# Antibody Fv variants against an Enterococcus bacteriocin immunity protein

A lone histidine stands out among the lysines and tyrosines of a mostly helical surface on the target, a bacteriocin immunity protein from Enterococcus. The designs below are variants of an antibody Fv modelled against this surface. All structures and outcomes are computational predictions, and no binding has been measured.

Target sequence: MDKESKQLVHALYNSLGSNHEENYVELKEVLMKVYKKLDKPINDDLVMSRLVNYIYFKNLTQKLKFTEEQNQIITKMNEIAKTAGVNNAYKGYLGSVSQFD

Starting Fv: VH: QVQLVQSGAEVKKPGASVKVSCKGSGYTFTRTAIHWVRQAPGQRLEWIGEIEPDDGETYYNQKFKGRVTLTVDISASTAYMELSSLRSEDTAVYYCARGGDDPDSYYALAVWGQGTLVTVSS VL: DVVMTQSPLSLPVTPGEPASISCRSSQSVVDDNGINRLNWYLQKPGQSPQLLIYGASNRASGVPDRFSGSGSGTDFTLKISRVEAEDVGVYYCMQSSSTSSTFGQGTKVEIK

In silico complex, binder last:
Amino acid sequence: MDKESKQLVHALYNSLGSNHEENYVELKEVLMKVYKKLDKPINDDLVMSRLVNYIYFKNLTQKLKFTEEQNQIITKMNEIAKTAGVNNAYKGYLGSVSQFD
Amino acid sequence: QVQLVQSGAEVKKPGASVKVSCKGSGYTFTRTAIHWVRQAPGQRLEWIGEIEPDDGETYYNQKFKGRVTLTVDISASTAYMELSSLRSEDTAVYYCARGGDDPDSYYALAVWGQGTLVTVSS
Amino acid sequence: DVVMTQSPLSLPVTPGEPASISCRSSQSVVDDNGINRLNWYLQKPGQSPQLLIYGASNRASGVPDRFSGSGSGTDFTLKISRVEAEDVGVYYCMQSSSTSSTFGQGTKVEIK
């Protein structure tokens, strides 16, 4: 699970290329922060749930748009996030970069 | 411009400790790991360890575990390497280096400090 | 422990000619993302090392096109298509992971 999560985060990061638009630059920063957390042995079982919720929030508010390939990656990320038991959904953190510090 | 600037040369006696500093500038200090590498005169590069500045997590070459301590001061954008119980074979140039900014380059040593000569002699 | 072995250890070259350095690891350097975590550095006389290649084949920023890296798994090669006088120094390969890194012995490249 953590290996697949790390691969998906890496793939999404690379798919954004050198896009300089502010919201895409922010997403790359978030993806790098998550990548670092997933590379560590200490468990943050909710990091993928927080990431997926952040992405959907930015898409819903039209700050981010995704290609078909990117949406396939995000869909797989969401499947992983569902297995993390998100009954205590994130409160007040949607759209915040600092939740990934 | 991205820079790592190290503290000056040190002369120590066997049994002492040394603490070398490495100040980063021109980038967000917590974005990349800081690595420490040494090179004894005429010898190969030798990896000592690394520290993640954001949470202080460390990884050490087993050869040095127990004698080396890596720390950071985030507010000063400075990493430190302390090596204890010094021996004459610890005489070397000590380098700090940081990783790259992207996942593909993160574990590569993208930017290096100027080096700090530590001489251990009686 | 991963052991990194370079060959040759000394490489006298004539300017303008190609050069090739081999690096072999005792274990695969491919990470969970399929990246070959193999890097090449040049240490010019009297200087700190500088990154040339990361991920086996990616040139670092500012590195001339005459440098190229190739290989996968355990066998890697650094090539210089036409050696220039400024290319002299010691070349190191390094495997890296999230928890450890290991350098090869170095290959000293010098003008004949």

Binder residues carry the prefix HC (heavy chain) or LC (light chain), and unprefixed residues belong to the target. Numbering is sequential along each chain rather than following an antibody scheme. Each design is made from, and compared with, the baseline, meaning the best design up to that point.

## CDR-H3 and the helical face

Given HC Asp104Phe in CDR-H3, the model expects diminished binding. The aspartate hydrogen-bonds to His10 of the target, whereas the mutant cannot be placed reliably. A phenyl ring has no equivalent polar group, which may contribute to the loss. The starting design remains the baseline.

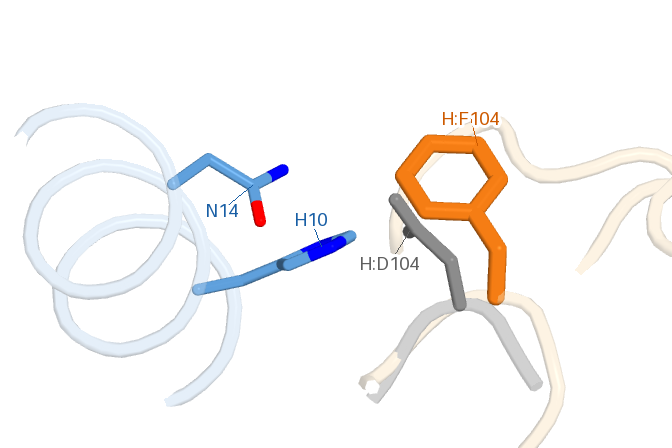
HC Asp104Phe is laid onto the earlier pose, with the old side chain gray, the new one orange, and target His10 and Asn14 blue. These views use one predicted model apiece and draw its polar contacts as dashes; some don't hold up in repeat predictions, and the text doesn't count them.

With HC Pro103Asn as the modification, predicted affinity holds steady. The proline rests against His10, Tyr13, Met32 and Tyr35. The mutant adopts a different pose, in which the asparagine hydrogen-bonds to the backbone of Asn53 and lies against Phe57 and Leu60. The tie therefore does not show that asparagine can fill the proline's largely aromatic niche, and the mutation is not retained.

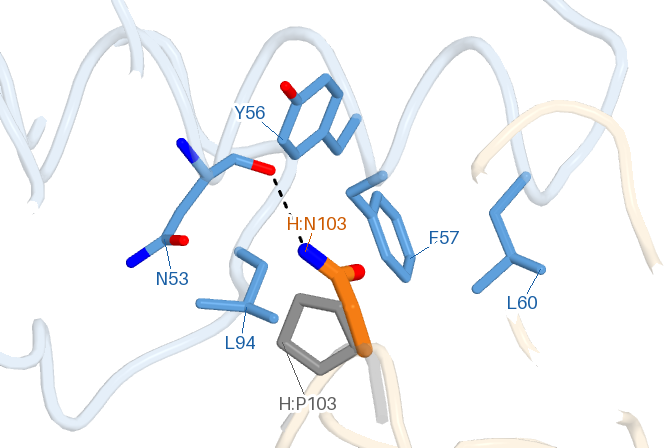
HC Pro103Asn is shown near target Asn53, Tyr56, Phe57, Leu60 and Leu94, with the old binder laid onto the new pose.

Consider HC Asp104Glu, which hurts predicted binding. Glutamate preserves the charge of the residue that bonds to His10, yet no dependable pose emerges. Charge alone thus appears insufficient, perhaps because an extra methylene group misplaces the carboxylate. The aspartate stays.

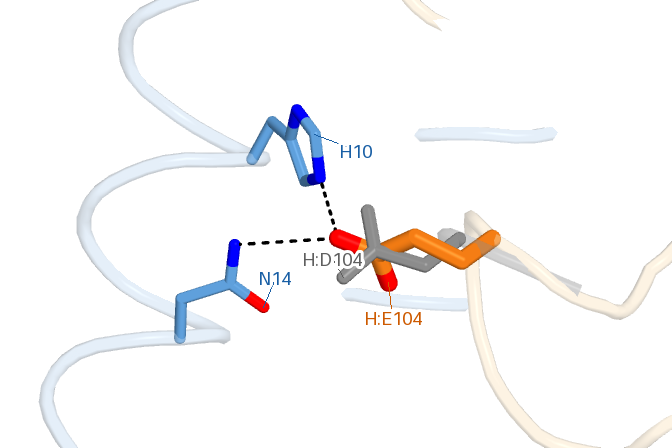
HC Asp104Glu is shown with target His10 and Asn14.

Given HC Tyr106Phe, further along CDR-H3, weaker binding is expected. The tyrosine lies against Met32 and Lys36, while the mutant's placement is uncertain. Only a hydroxyl is removed, and it has no evident hydrogen bond to the target, so the contacts do not explain the decline. The baseline is unchanged.

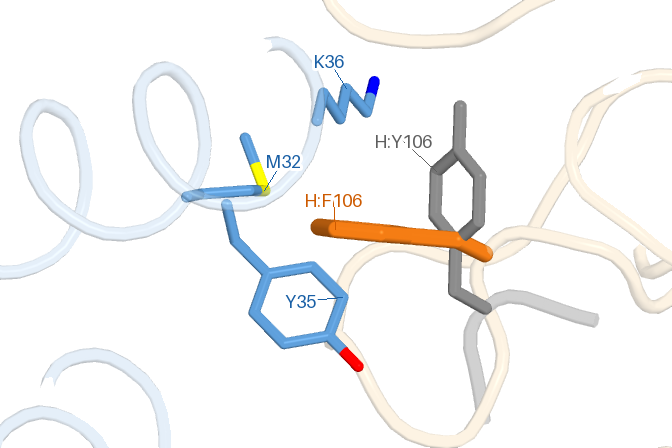
HC Tyr106Phe is shown with target Met32, Tyr35 and Lys36.

## CDR-H1 and CDR-H2

When HC Arg31Tyr modifies CDR-H1, computed affinity stays about level. The arginine contacts Met32 and hydrogen-bonds through its backbone to Lys36; the tyrosine instead meets Glu29 and hydrogen-bonds to it. Nearby, HC Glu57 replaces HC Asp54 as a salt-bridge partner of Lys40. These exchanges plausibly offset one another, and the arginine is kept.

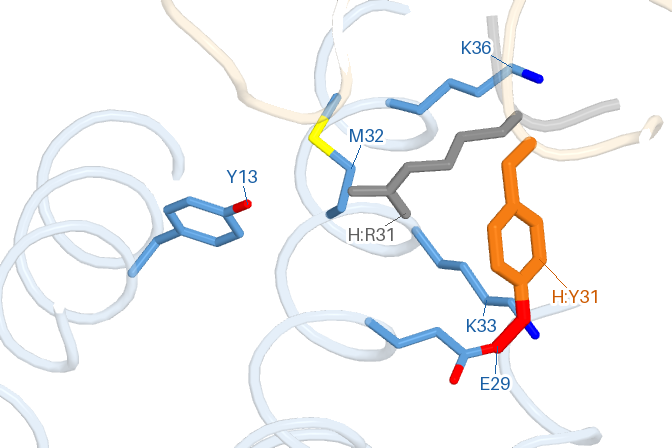
HC Arg31Tyr is shown with target Tyr13, Glu29, Met32, Lys33 and Lys36.

Consider HC Glu52Asp in CDR-H2, which helps predicted binding. The glutamate only grazes Lys36, but the aspartate forms salt bridges with Lys36 and Lys40. HC Glu57 again takes over from HC Asp54 at Lys40, a swap that accompanies no gain in the preceding design. The likelier cause is therefore the shorter side chain, which seems to present the same charge in a better position for the lysines. This design becomes the baseline.

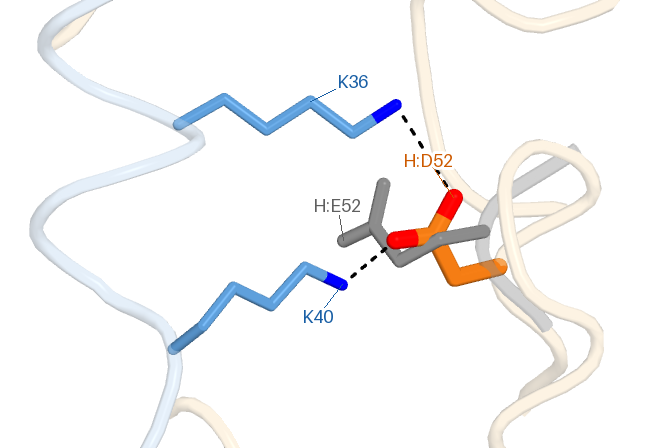
HC Glu52Asp is shown with target Lys36 and Lys40.

## Polar contacts of CDR-L1, CDR-H1 and CDR-H3

Given LC Arg37Asn in CDR-L1, the model anticipates reduced binding. The arginine hydrogen-bonds to Tyr35, and without it the complex has no well-supported arrangement. Asparagine can also donate hydrogen bonds but is probably too short to reach the same partner. The mutation is set aside.

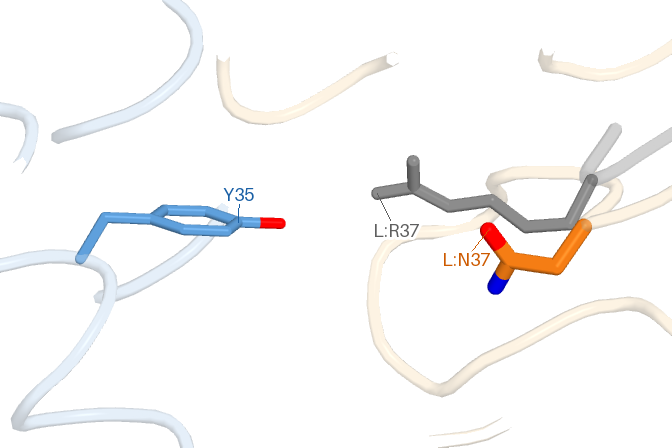
LC Arg37Asn is shown with target Tyr35.

The binder is next modified by HC Arg31Lys, and its modelled affinity is essentially unchanged. In this baseline the arginine only skims Glu29, Met32 and Lys36. The lysine makes a backbone hydrogen bond to Lys36, and LC Asn33 gains contact with Tyr35. Together with the tyrosine result, this suggests a position tolerant of different large side chains. The baseline keeps its arginine.

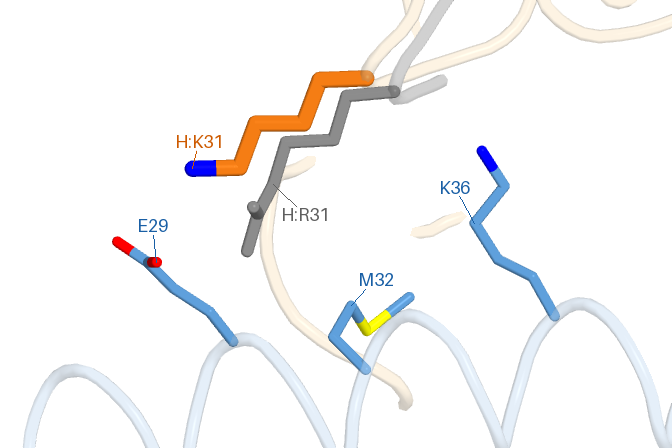
HC Arg31Lys is shown with target Glu29, Met32 and Lys36.

Take HC Asp104Tyr, which severely impairs predicted binding. The baseline's hydrogen bond to His10 gives way to a complex that cannot be modelled with confidence. A hydroxyl on a bulky ring appears to be no substitute for a compact carboxylate, and the design is dropped.

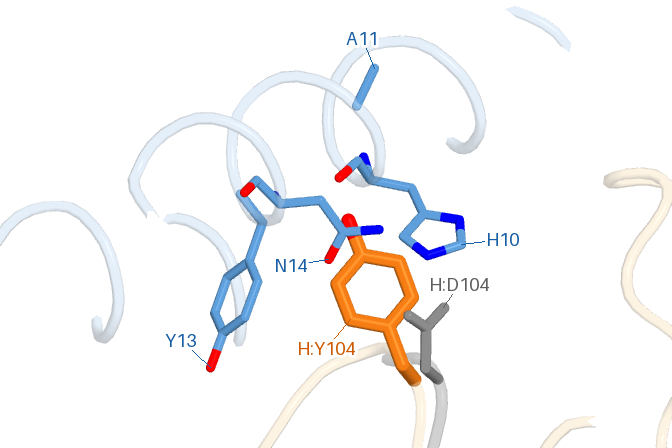
HC Asp104Tyr is laid onto the earlier pose beside target His10, Ala11, Tyr13 and Asn14.

Given HC Thr30His in CDR-H1, expected binding is about the same. Threonine and histidine each hydrogen-bond to Lys36 through the binder's backbone, which probably explains why the side-chain change matters little. Threonine is retained.

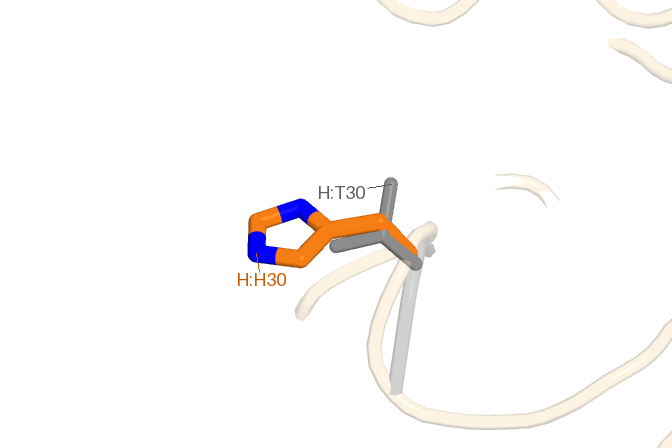
HC Thr30His is shown with no target residue close enough to be drawn.

With HC Asp104Arg introduced, predicted affinity falls sharply. A long cation replaces the short acid that bonds to His10, and again no trustworthy pose results. Charge reversal may contribute, but since glutamate also fares worse, the position seems to need aspartate's geometry as well as its charge. The baseline stands.

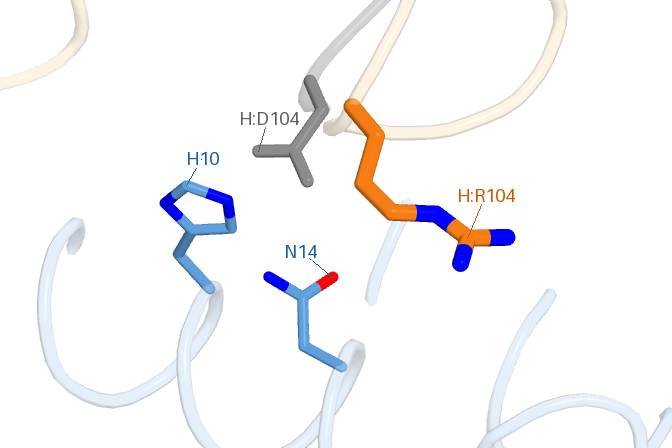
HC Asp104Arg is laid onto the earlier pose beside target His10 and Asn14.

## The first CDR of each chain

Consider HC Ala33Asn in CDR-H1, which strengthens predicted binding. The alanine has no consistent target contact, and the asparagine merely brushes Lys36. Elsewhere, HC Tyr106 gains contact with Tyr35 and HC Tyr107 gains a hydrogen bond to Lys6, while LC Asp32 loses contact with Lys3. The benefit may thus be indirect, perhaps through a small adjustment of CDR-H3. The mutation joins HC Glu52Asp in the baseline.

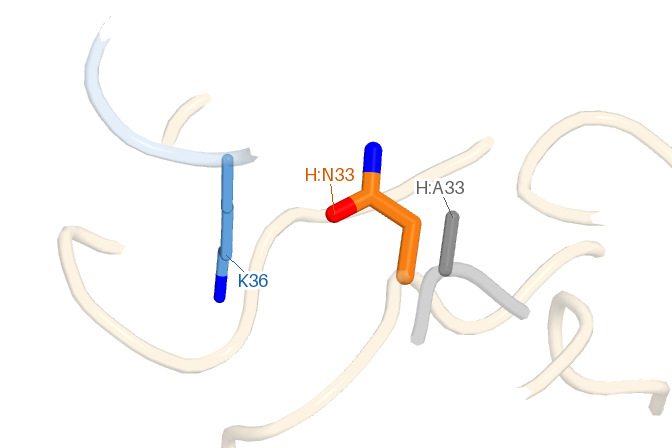
HC Ala33Asn is shown with target Lys36.

Given LC Asn33Glu in CDR-L1, the model expects greatly improved binding. The asparagine touches Gln7 and hydrogen-bonds to His10. The glutamate lies against Lys6, Gln7, His10 and Tyr35, with hydrogen bonds to both His10 and Tyr35. Its extra reach plausibly lets it span these side chains, and its charge should suit the neighbouring Lys6.

The surrounding contacts also shift. HC Arg31 now hydrogen-bonds to Tyr13, as does HC Asp104 to Asn14. LC Asp32 trades its backbone hydrogen bond with Gln7 for a salt bridge with Lys6, and LC Ile35 loses contact with His10. This design is carried forward as the baseline.

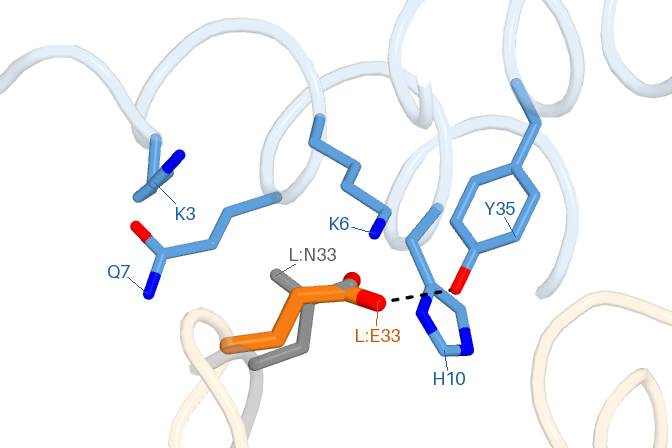
LC Asn33Glu is shown with target Lys3, Lys6, Gln7, His10 and Tyr35.

## The surface around target Lys36 and Asp39

When LC Ser98Arg modifies CDR-L3, computed affinity holds roughly steady. The serine is in marginal contact with Asp39. Although arginine could in principle pair with that acid, it makes no persistent contact with the target, consistent with a peripheral position. The serine stays.

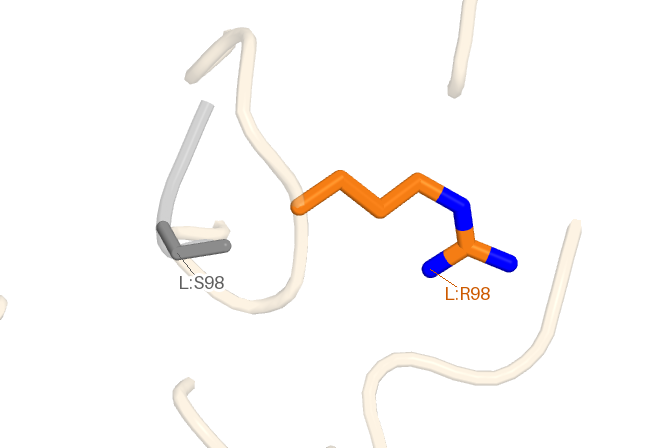
LC Ser98Arg is shown with the old binder laid onto the new pose and no target residue near enough to be drawn.

Take HC Asp52Trp in CDR-H2, which weakens predicted binding. The salt bridges to Lys36 and Lys40 are replaced by a tryptophan leaning against Asp39 and Lys40, and HC Tyr107 loses its hydrogen bond to Lys6. Aromatic bulk seems a poor exchange for a well-placed acid on this charged patch. The aspartate is kept.

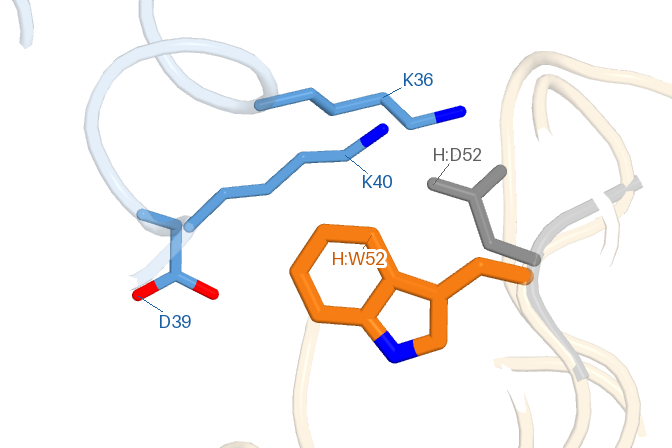
HC Asp52Trp is shown with target Lys36, Asp39 and Lys40.

Given HC Tyr106Phe on the present baseline, expected binding is essentially unaltered. Either ring lies against Met32, Tyr35 and Lys36, so the hydroxyl appears dispensable here. The same mutation is unfavourable in the starting design; the more extensive interface may now absorb the change, although the contacts do not establish this. Tyrosine is retained.

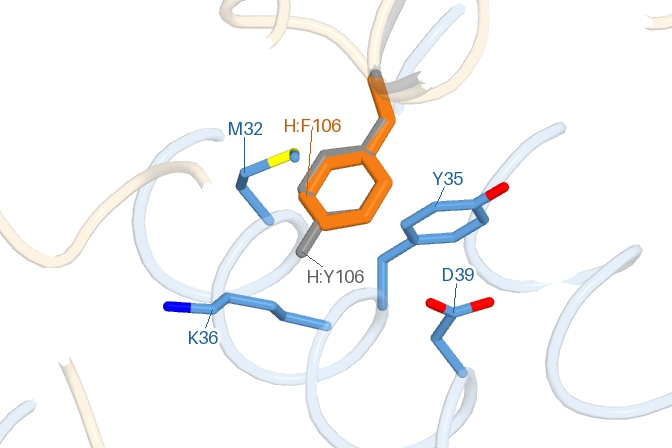
HC Tyr106Phe is shown with target Met32, Tyr35, Lys36 and Asp39.

## The whole interface

The best design of the series combines HC Ala33Asn, HC Glu52Asp and LC Asn33Glu. It ranks far above the starting design in predicted binding, and its interface is modelled with confidence.

Final Fv: VH: QVQLVQSGAEVKKPGASVKVSCKGSGYTFTRTNIHWVRQAPGQRLEWIGEIDPDDGETYYNQKFKGRVTLTVDISASTAYMELSSLRSEDTAVYYCARGGDDPDSYYALAVWGQGTLVTVSS VL: DVVMTQSPLSLPVTPGEPASISCRSSQSVVDDEGINRLNWYLQKPGQSPQLLIYGASNRASGVPDRFSGSGSGTDFTLKISRVEAEDVGVYYCMQSSSTSSTFGQGTKVEIK

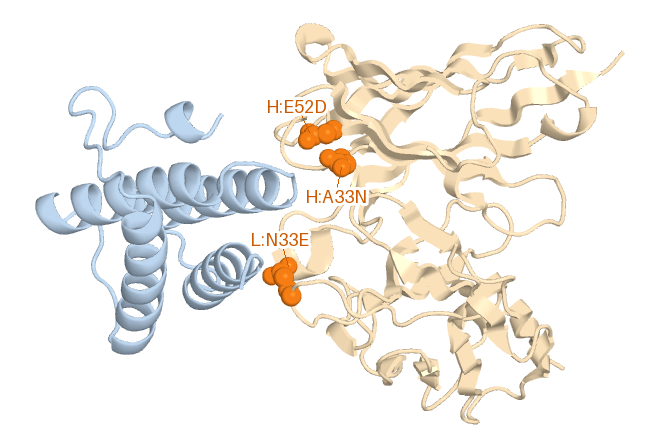
The final complex is shown with the target pale blue, the binder pale orange, and the side chains that differ from the start as orange spheres.

The predictions favour acids of suitable length around a patch of ring contacts. At target His10, they prefer a short aspartate at HC 104, which also reaches Asn14, and a longer glutamate at LC 33, which also reaches Tyr35. At Lys36 and Lys40, they prefer HC Asp52, accompanied by HC Asp54, HC Asp55 and HC Glu57. HC Pro103 and an aromatic ring at HC 106 cover Met32 and Tyr35, with tyrosine the safer ring across backgrounds. Arginine is favoured at LC 37 beside Tyr35, and asparagine at HC 33 despite little direct contact.

The predictions argue against lengthening or replacing the aspartates at HC 52 and HC 104, even with glutamate, and against shortening LC Arg37 to asparagine. The substitutions examined at HC 30, HC 31 and LC 98 are tolerated but bring no expected gain in affinity.